# Editing a minibinder against an Anaeromyxobacter response regulator

The target was a response regulator receiver protein from Anaeromyxobacter.

Target sequence: MRAIRWDHPDAFDDVLLLVAPDDAHRRVLRERLAQVRGREQPGERGLHPRFKIVAVPGGRESLRRAGGVTIAMVNLELPKGPGLETIRELREAREDLAILAYATTAGASDAMAAVMAGADFFFDCRDESSAALAHVVDLAIERRRLTHTIEKQEADVEEARGRLAQLAGELVGTMPGLWPLHSREDVLPFREAARRYLLAATRFFARDPRGLAKALGVSYFSLRRLLARYDVPFPAARPRK

Starting binder: MKKEELIKLINDSQKDIEDNAETISKDEIYERFSKLYRALIESDLSKEDRKEIDEKLSMGLSVLNFKK

Backbone model:
């Protein structure tokens, strides 16, 4: 259970940082957020909160909490706008943070300023329906999940690159007459060396692409992309009629 | 979903929201954009394409909020 939760987007617990200087407003908005955070959705026993709430009055406190949160909801505090500096500082500290700017009095230039400071979204709190609040928080959660998906995709690509580099090095070590370089003329462009290796590997696993993927230490999907990248025919191809 | 297909879906959604600006609510707009983000998450796109489309979604939502 724990391992599945950590690897699945729905397994992440989000932490929402609410930054609002006015104590009364902050308490009311925190309570509204608490009212919309519960879900009856499957996968969890009973009502499960979609996020934890950390409410702070200002930018100094928000920066102390920045490492422990996944979403920030920042009051712009117009017309003065100290929230803009808070957004800028949070974005400088965390590229992966979902930042939702909000205000109770705003025009188009204020929302654009928030985006320029680093906010992902703007919410005009004058439309204070609970449905709108629930949906804008859901949007911030989805944006945070996208960031996690991109990070995992980056990690998978880096792992695949490492396995290819290790395998190429092992092949060179097992083919002394072919791979020991005796002069500059023996040096191949890396792409061509990799292509020759993959061609040789596919011959040993003719009609068995899953076995080839296992031997190369990659997934079947990654194998197809790898062979295509180096212009190597996929070994399981059947003639079509 | 292919990149071009997702971009078209985003553009079509924005145009539909603009065409119905007098009647569509902000919570409907947020709900539609949440679905677009889910489609992006579930896509086969590269990290670079996902980042590009994320920026397009964020900017598009900001523009639509001003028109409401």
């Amino acid at each position: 259970m724990r391992a599945i939760r950590w690897d699945h987007p729905d397994a992440f617990d989000d932490v929402l940082l609410l930054v609002a200087p006015d104590d009364a407003h902050r308490r009311v908005l925190r309570e509204r957020l608490a009212q919309v955070r519960g879900r009856e959705q499957p996968g969890e026993r009973g009502l499960h909160p979609r996020f934890k709430i950390v409410a702070v009055p200002g930018g100094r406190e928000s920066l102390r909490r920045a490492g422990g949160v996944t979403i920030a909801m920042v009051n712009l505090e117009l017309p003065k706008g100290p929230g803009l500096e808070t957004i800028r500082e949070l974005r400088e500290a965390r590229e992966d943070l979902a930042i939702l700017a909000y205000a109770t009095t705003a025009g188009a230039s204020d929302a654009m300023a928030a985006v320029m400071a680093g906010a992902d979204f703007f919410f005009d709190c004058r439309d204070e329906s609970s449905a709108a609040l629930a949906h804008v928080v859901d949007l911030a959660i989805e944006r945070r999940r996208l960031t996690h998906t991109i990070e995992k995709q980056e990690a998978d690509v880096e792992e695949a690159r490492g396995r290819l580099a290790q395998l190429a090095g092992e092949l060179v070590g097992t083919m002394p007459g072919l791979w020991p370089l005796h002069s500059r003329e023996d040096v191949l462009p890396f792409r061509e060396a990799a292509r020759r290796y993959l061609l040789a590997a596919t011959r040993f696993f003719a009609r068995d692409p899953r076995g080839l993927a296992k031997a190369l230490g990659v997934s079947y999907f990654s194998l197809r992309r790898l062979l295509a990248r180096y212009d190597v025919p996929f070994p399981a191809a059947r003639p079509r009629k | 979903m292919k990149k071009e297909e997702l971009i078209k879906l985003i553009n079509d959604s924005q145009k539909d929201i603009e065409d119905n600006a007098e009647t569509i609510s902000k919570d409907e707009i947020y709900e539609r954009f949440s679905k677009l983000y889910r489609a992006l998450i579930e896509s086969d796109l590269s990290k670079e394409d996902r980042k590009e489309i994320d920026e397009k979604l964020s900017m598009g939502l900001s523009v639509l909020n001003f028109k409401k």

Every structure and binding outcome described here was computed rather than measured.

## 1. Positions 27 and 40

The first candidate changed D to E at position 27 and L to M at position 40, both in the binder's second helix. It ranked about level with its parent, the starting binder, which was kept.

D27 had rested against target A131, A132 and H135, whereas the longer E27 reached only H135 and hydrogen-bonded to it. M40 lost the contact that L40 had made with target L146. The pose also shifted, and gains and losses across the interface may have cancelled.

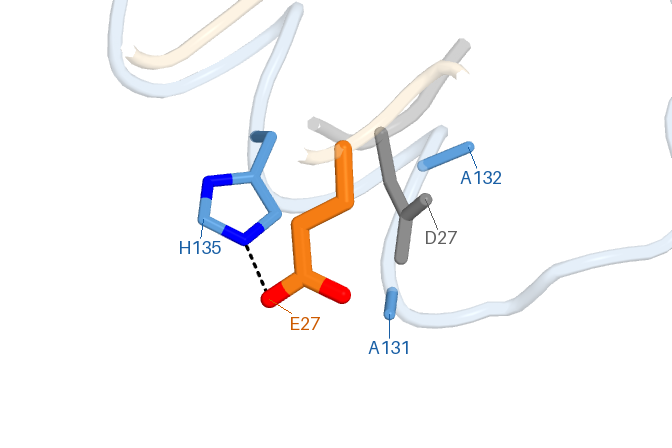
D to E at position 27 near target A131, A132 and H135, with the old side chain gray, the new one orange and target residues blue. Dashes in these pictures mark polar contacts in a single prediction; some don't hold up in repeat predictions, and the text doesn't count them.

## 2. Positions 30 and 38

Y to I at position 30 and R to Y at position 38, again in helix 2, were predicted to destabilize the complex.

In the parent, Y30 lay against target F123, H135 and V136, and R38 formed a salt bridge with target E142. The candidate had no reliable pose, so its contacts could not be read. Isoleucine may have been too small to replace the ring, though the lost charge could also have mattered.

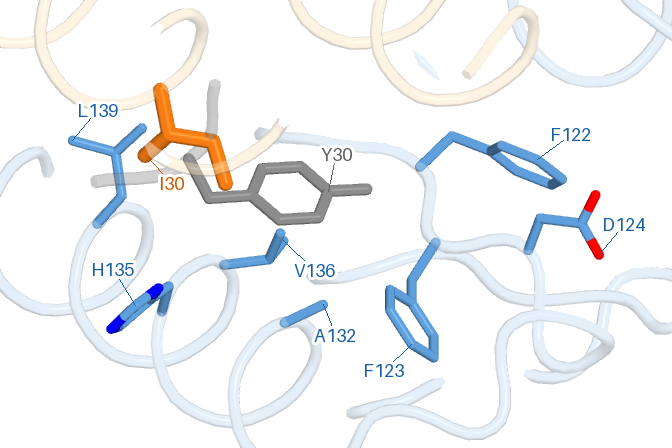
Y to I at position 30, with target residues including F123, H135 and V136.

## 3. Positions 61 and 66

In helix 3, L to F at position 61 was paired with F to W at position 66. The candidate ranked worse.

L61 had touched target F121 and L139, while F66 sat on target A108, A111 and M112. Both edits added bulk at nonpolar sites, so crowding was plausible, but the placement was too uncertain to show it.

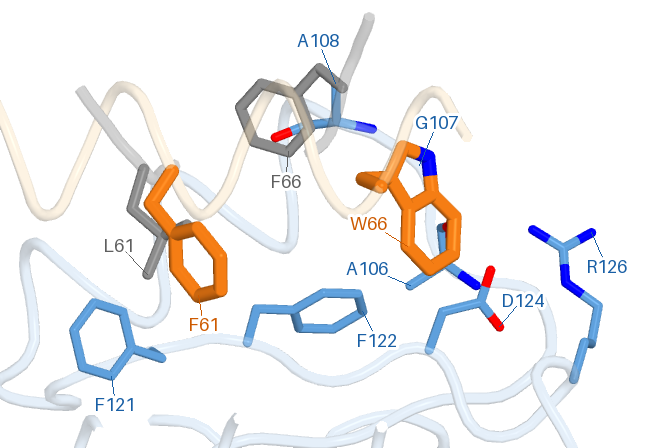
L to F at position 61 and F to W at position 66, with target residues including A108, F121 and F122.

## 4. Positions 40 and 45

With L to F at position 40 and L to D at position 45, in the loop after helix 2, predicted affinity decreased.

No dependable pose emerged. L40 had leaned on target L146, and L45 had hydrogen-bonded through its backbone to target Q153. Aspartate could offer the same backbone bond, so a disturbed loop or an ill-fitting ring seemed a likelier cause.

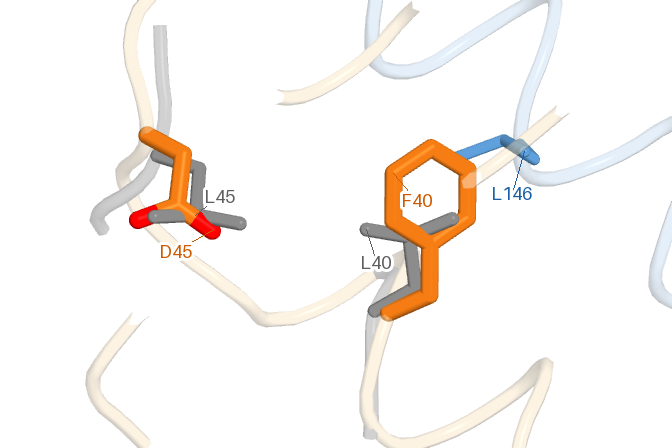
L to F at position 40 and L to D at position 45, overlaid on the parent's pose beside target L146.

## 5. Positions 54 and 61

D to F at position 54 and L to F at position 61, both in helix 3, were expected to hurt binding.

D54 had contacted target L146 and formed a salt bridge with target R143, which phenylalanine cannot do. The candidate could not be placed with confidence. Because F61 had also appeared in candidate 3, the lost charge was not the only suspect.

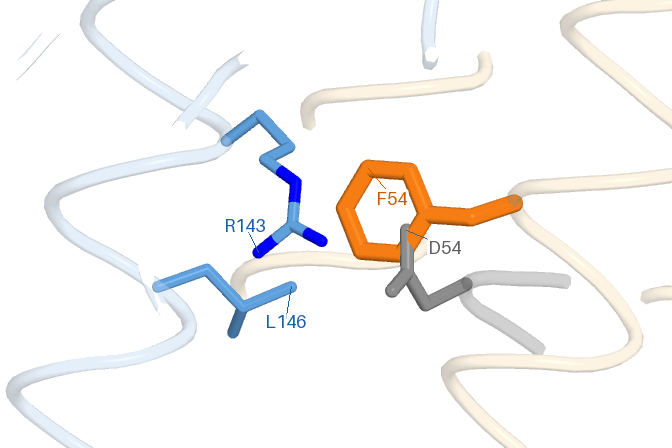
D to F at position 54, with target R143 and L146.

## 6. Positions 37 and 66

This candidate carried Y to E at position 37 in helix 2 and F to L at position 66, and it ranked worse.

Y37 had spanned target F121, L139, R143 and L146. Glutamate would bring charge to that largely nonpolar patch, and leucine would cover less of the surface around target A111 than F66 had. Both explanations remained inferences, since the pose was unreliable.

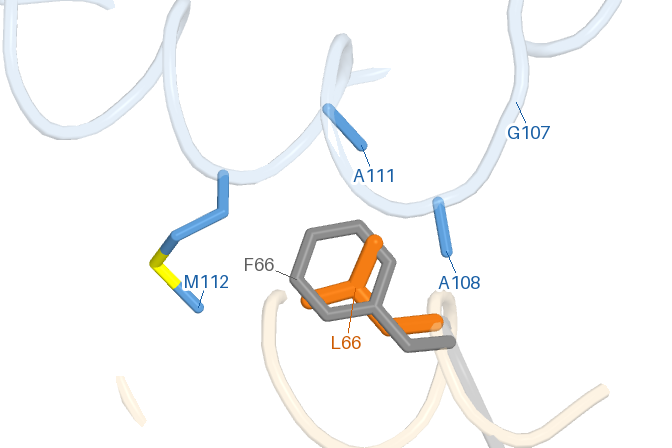
F to L at position 66, with target G107, A108, A111 and M112.

## 7. Positions 26 and 54

K to A at position 26 in helix 2, together with D to H at position 54, was predicted to destabilize the complex.

The edits removed the charges that had paired binder K26 with target D124 and binder D54 with target R143. No trustworthy pose resulted. Both candidates lacking D54 had now fallen behind, suggesting a need for an acid there, although neither changed it alone.

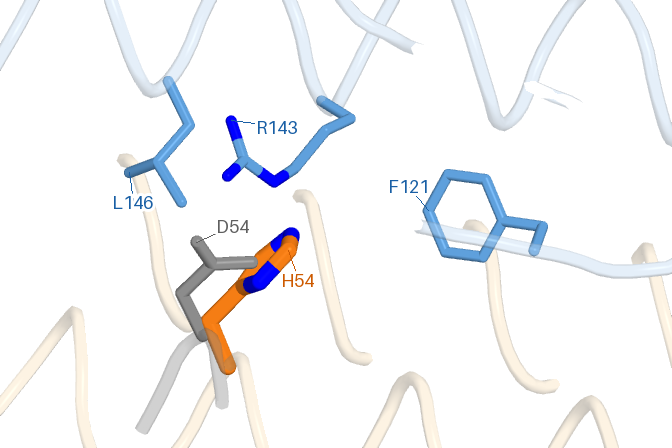
D to H at position 54, overlaid on the parent's pose with target F121, R143 and L146.

## 8. Positions 41 and 47

I to R at position 41 in helix 2 came with K to I at position 47 in helix 3. Predicted affinity increased greatly, and this candidate became the parent.

I41 had packed against target E142, R145 and L146. Arginine kept the packing on R145 and L146 and added a salt bridge to E142, apparently outweighing the nearby positive charge of R145. I47 stayed against target Q153 and E154 but gave up the lysine's salt bridge to E154.

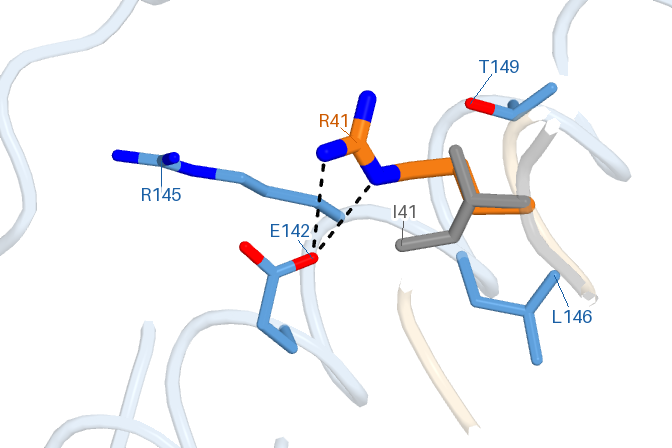
I to R at position 41, with target E142, R145, L146 and T149.

## 9. Positions 50 and 65

R to K at position 50 and N to Q at position 65, both in helix 3, were expected to help, and both were carried forward.

K50 still lay on target I150 but lacked the arginine's hydrogen bond to target Q153. Q65 kept the hydrogen bond to the backbone of target F122 and also packed against that residue, while binder Y30 gained contact with target A132. The extra packing may have contributed, but the edits were not tested separately.

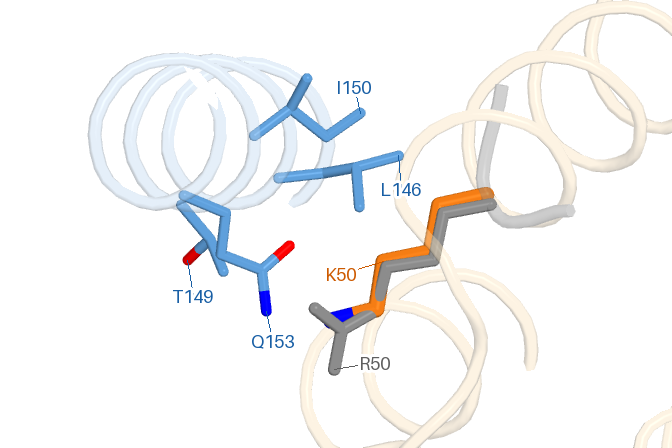
R to K at position 50, with target L146, T149, I150 and Q153.

## 10. Positions 33 and 41

The next candidate combined F to Y at position 33 in helix 2 with R to I at position 41. It ranked far worse, and the parent stayed.

Y33 made fuller contact with target L139, which F33 had only grazed. I41 restored the original packing but lost the salt bridge to target E142. Read alongside candidate 8, this pointed to R41 as the likely source of that earlier gain.

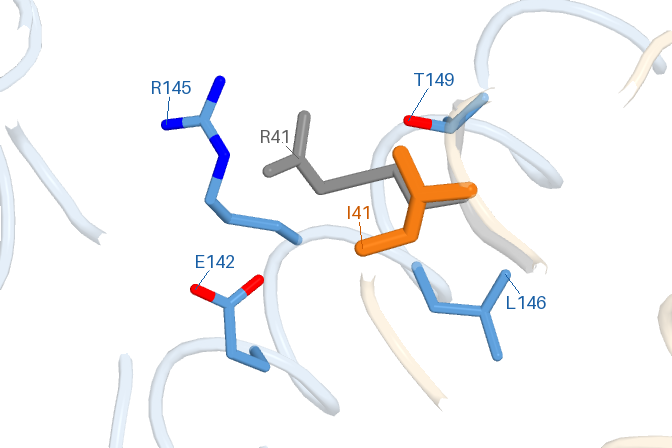
R to I at position 41, with target E142, R145, L146 and T149.

## 11. Positions 27 and 47

D to A at position 27 and I to V at position 47 were predicted to stabilize the complex, giving a new parent.

Both smaller residues kept their neighbors: target A131 and A132 for A27, and target Q153 and E154 for V47. Binder K50 gained a hydrogen bond to Q153. Alanine favors helices and may have suited the small nonpolar target residues better than a charged side chain did.

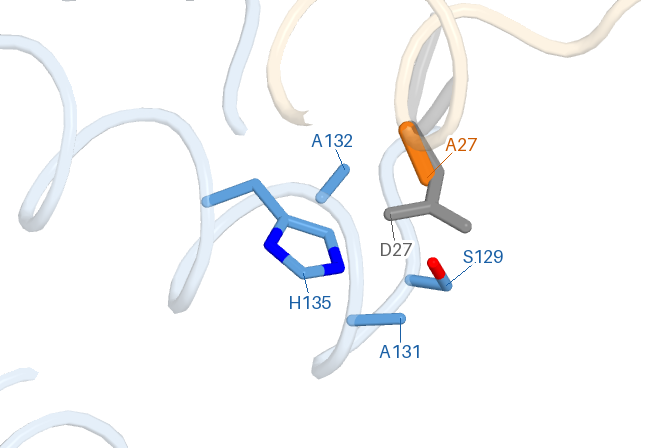
D to A at position 27, with target S129, A131, A132 and H135.

## 12. Positions 22 and 31

E to K at position 22, in the loop before helix 2, and E to A at position 31, within that helix, left predicted affinity essentially unchanged. Neither was kept.

Position 22 made no lasting target contact with either side chain. A31 touched target H135 as E31 had, suggesting that this contact did not need the acid.

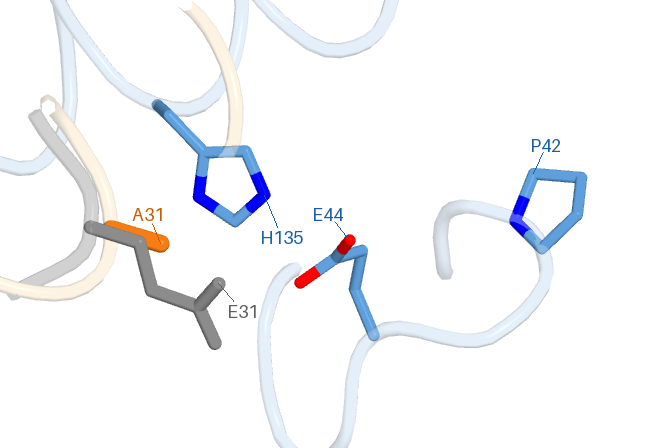
E to A at position 31, with target P42, E44 and H135.

## 13. Positions 26 and 47

After K to L at position 26 and V to I at position 47, the candidate ranked about the same, so the parent was retained.

K26, by then paired with target E128, gave way to a leucine that only brushed target D124. I47 had the same target neighbors as V47. The salt bridge thus appeared dispensable, which cast more suspicion on the loss of D54 in candidate 7.

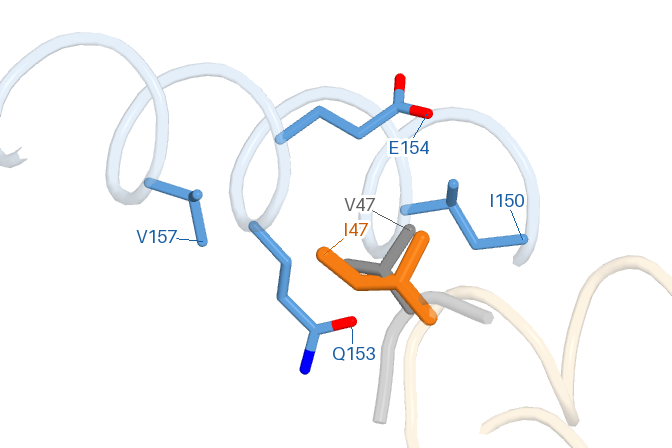
V to I at position 47, with target I150, Q153, E154 and V157.

## 14. Positions 16 and 33

D to Y at position 16 in helix 1 and F to Y at position 33 were expected neither to help nor to hurt, and were dropped.

Position 16 had no steady target contact, and either ring at position 33 only skimmed target L139. This tolerance of Y33 strengthened the inference that losing R41 had set back candidate 10.

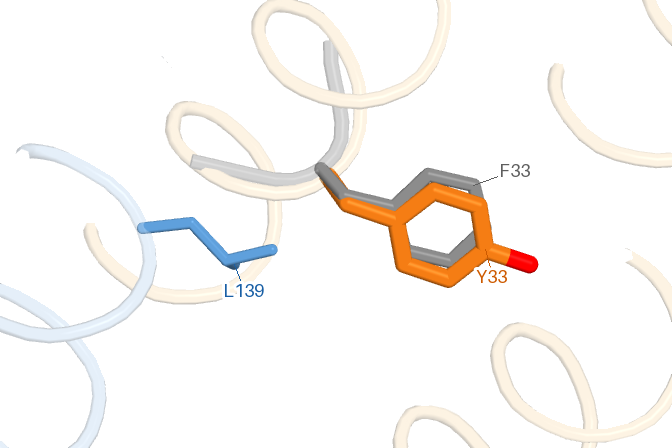
F to Y at position 33, with target L139.

## 15. Positions 38 and 51

R to Q at position 38 and K to R at position 51 in helix 3 made little difference to predicted affinity, and the parent stood.

Q38 still touched target E142 but formed no salt bridge, perhaps a small loss with binder R41 available to pair with that acid. R51 reproduced the lysine's packing on target I150 and its salt bridge to target E154.

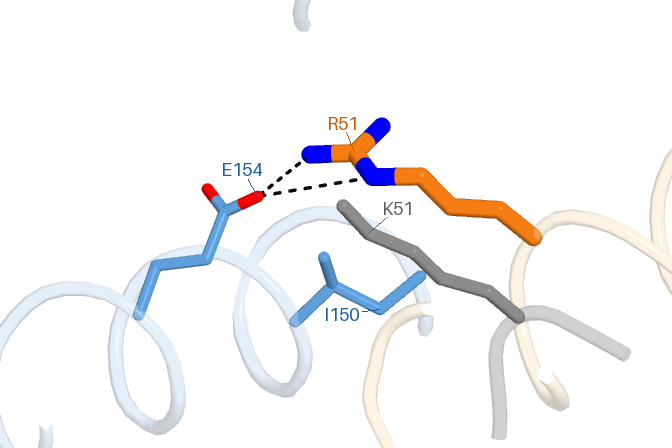
K to R at position 51, with target I150 and E154.

## 16. Positions 38 and 50

R to T at position 38 and K to T at position 50 were predicted to destabilize the complex severely. Neither was adopted.

T38 scarcely reached target E142. T50 packed on target L146 and I150 but lost contact with Q153. Candidates 15 and 9 had done without the position 38 salt bridge and the position 50 hydrogen bond, respectively, so neither loss readily explained the drop. Threonine's short reach and poor fit in helices may have mattered more.

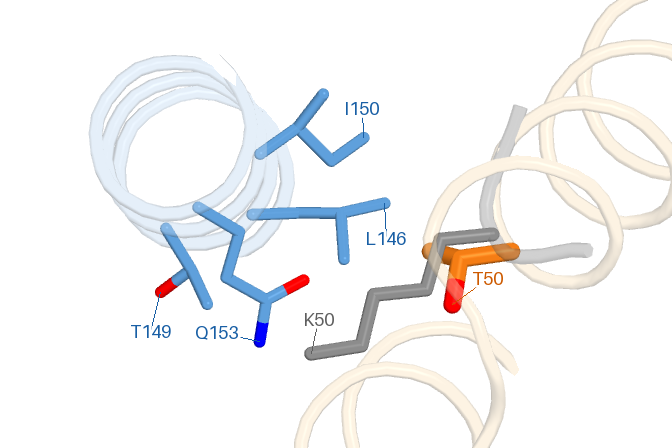
K to T at position 50, with target L146, T149, I150 and Q153.

## The final design and the target's preferences

Candidate 11 was the best overall, ranking far better than the start, with a confidently predicted interface. It differed from the start at binder A27, R41, V47, K50 and Q65.

Final binder: MKKEELIKLINDSQKDIEDNAETISKAEIYERFSKLYRALRESDLSVEDKKEIDEKLSMGLSVLQFKK

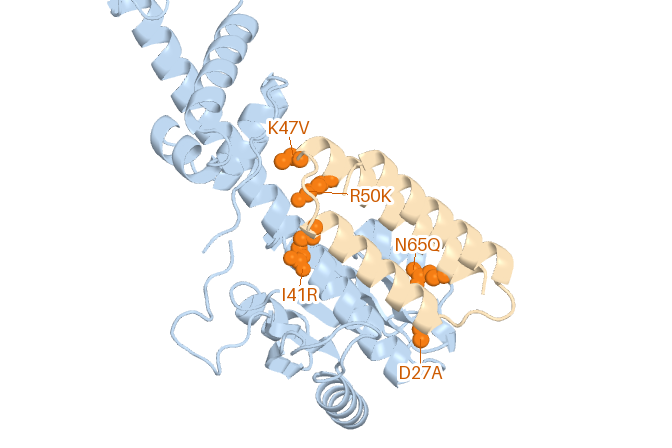
The whole final complex, with the target pale blue, the binder pale orange and side chains that differ from the start as orange spheres.

The predictions favored binder helices 2 and 3 lying along the target's helical surface from A131 to E154. The clearest preference was for arginine at binder position 41, paired with target E142. They also favored keeping an acid at position 54 opposite target R143, and keeping binder Y30, Y37, L61 and F66 over the nonpolar surface that includes target A111, F121, F123 and L139. Those residues were only ever replaced alongside another edit, so their individual importance remained uncertain.

Elsewhere in the binder, the favored choices were alanine at position 27, valine or isoleucine at 47, and long polar side chains at 38 and 50. Q65 arrived with an improvement but was not among the final contacts, and positions 26 and 31 appeared tolerant.

The predictions argued against returning position 41 to isoleucine or placing threonine at both 38 and 50. More tentatively, they disfavored removing the acid at 54, replacing the tyrosines at 30 and 37, enlarging L61, resizing F66, and combining F40 with D45.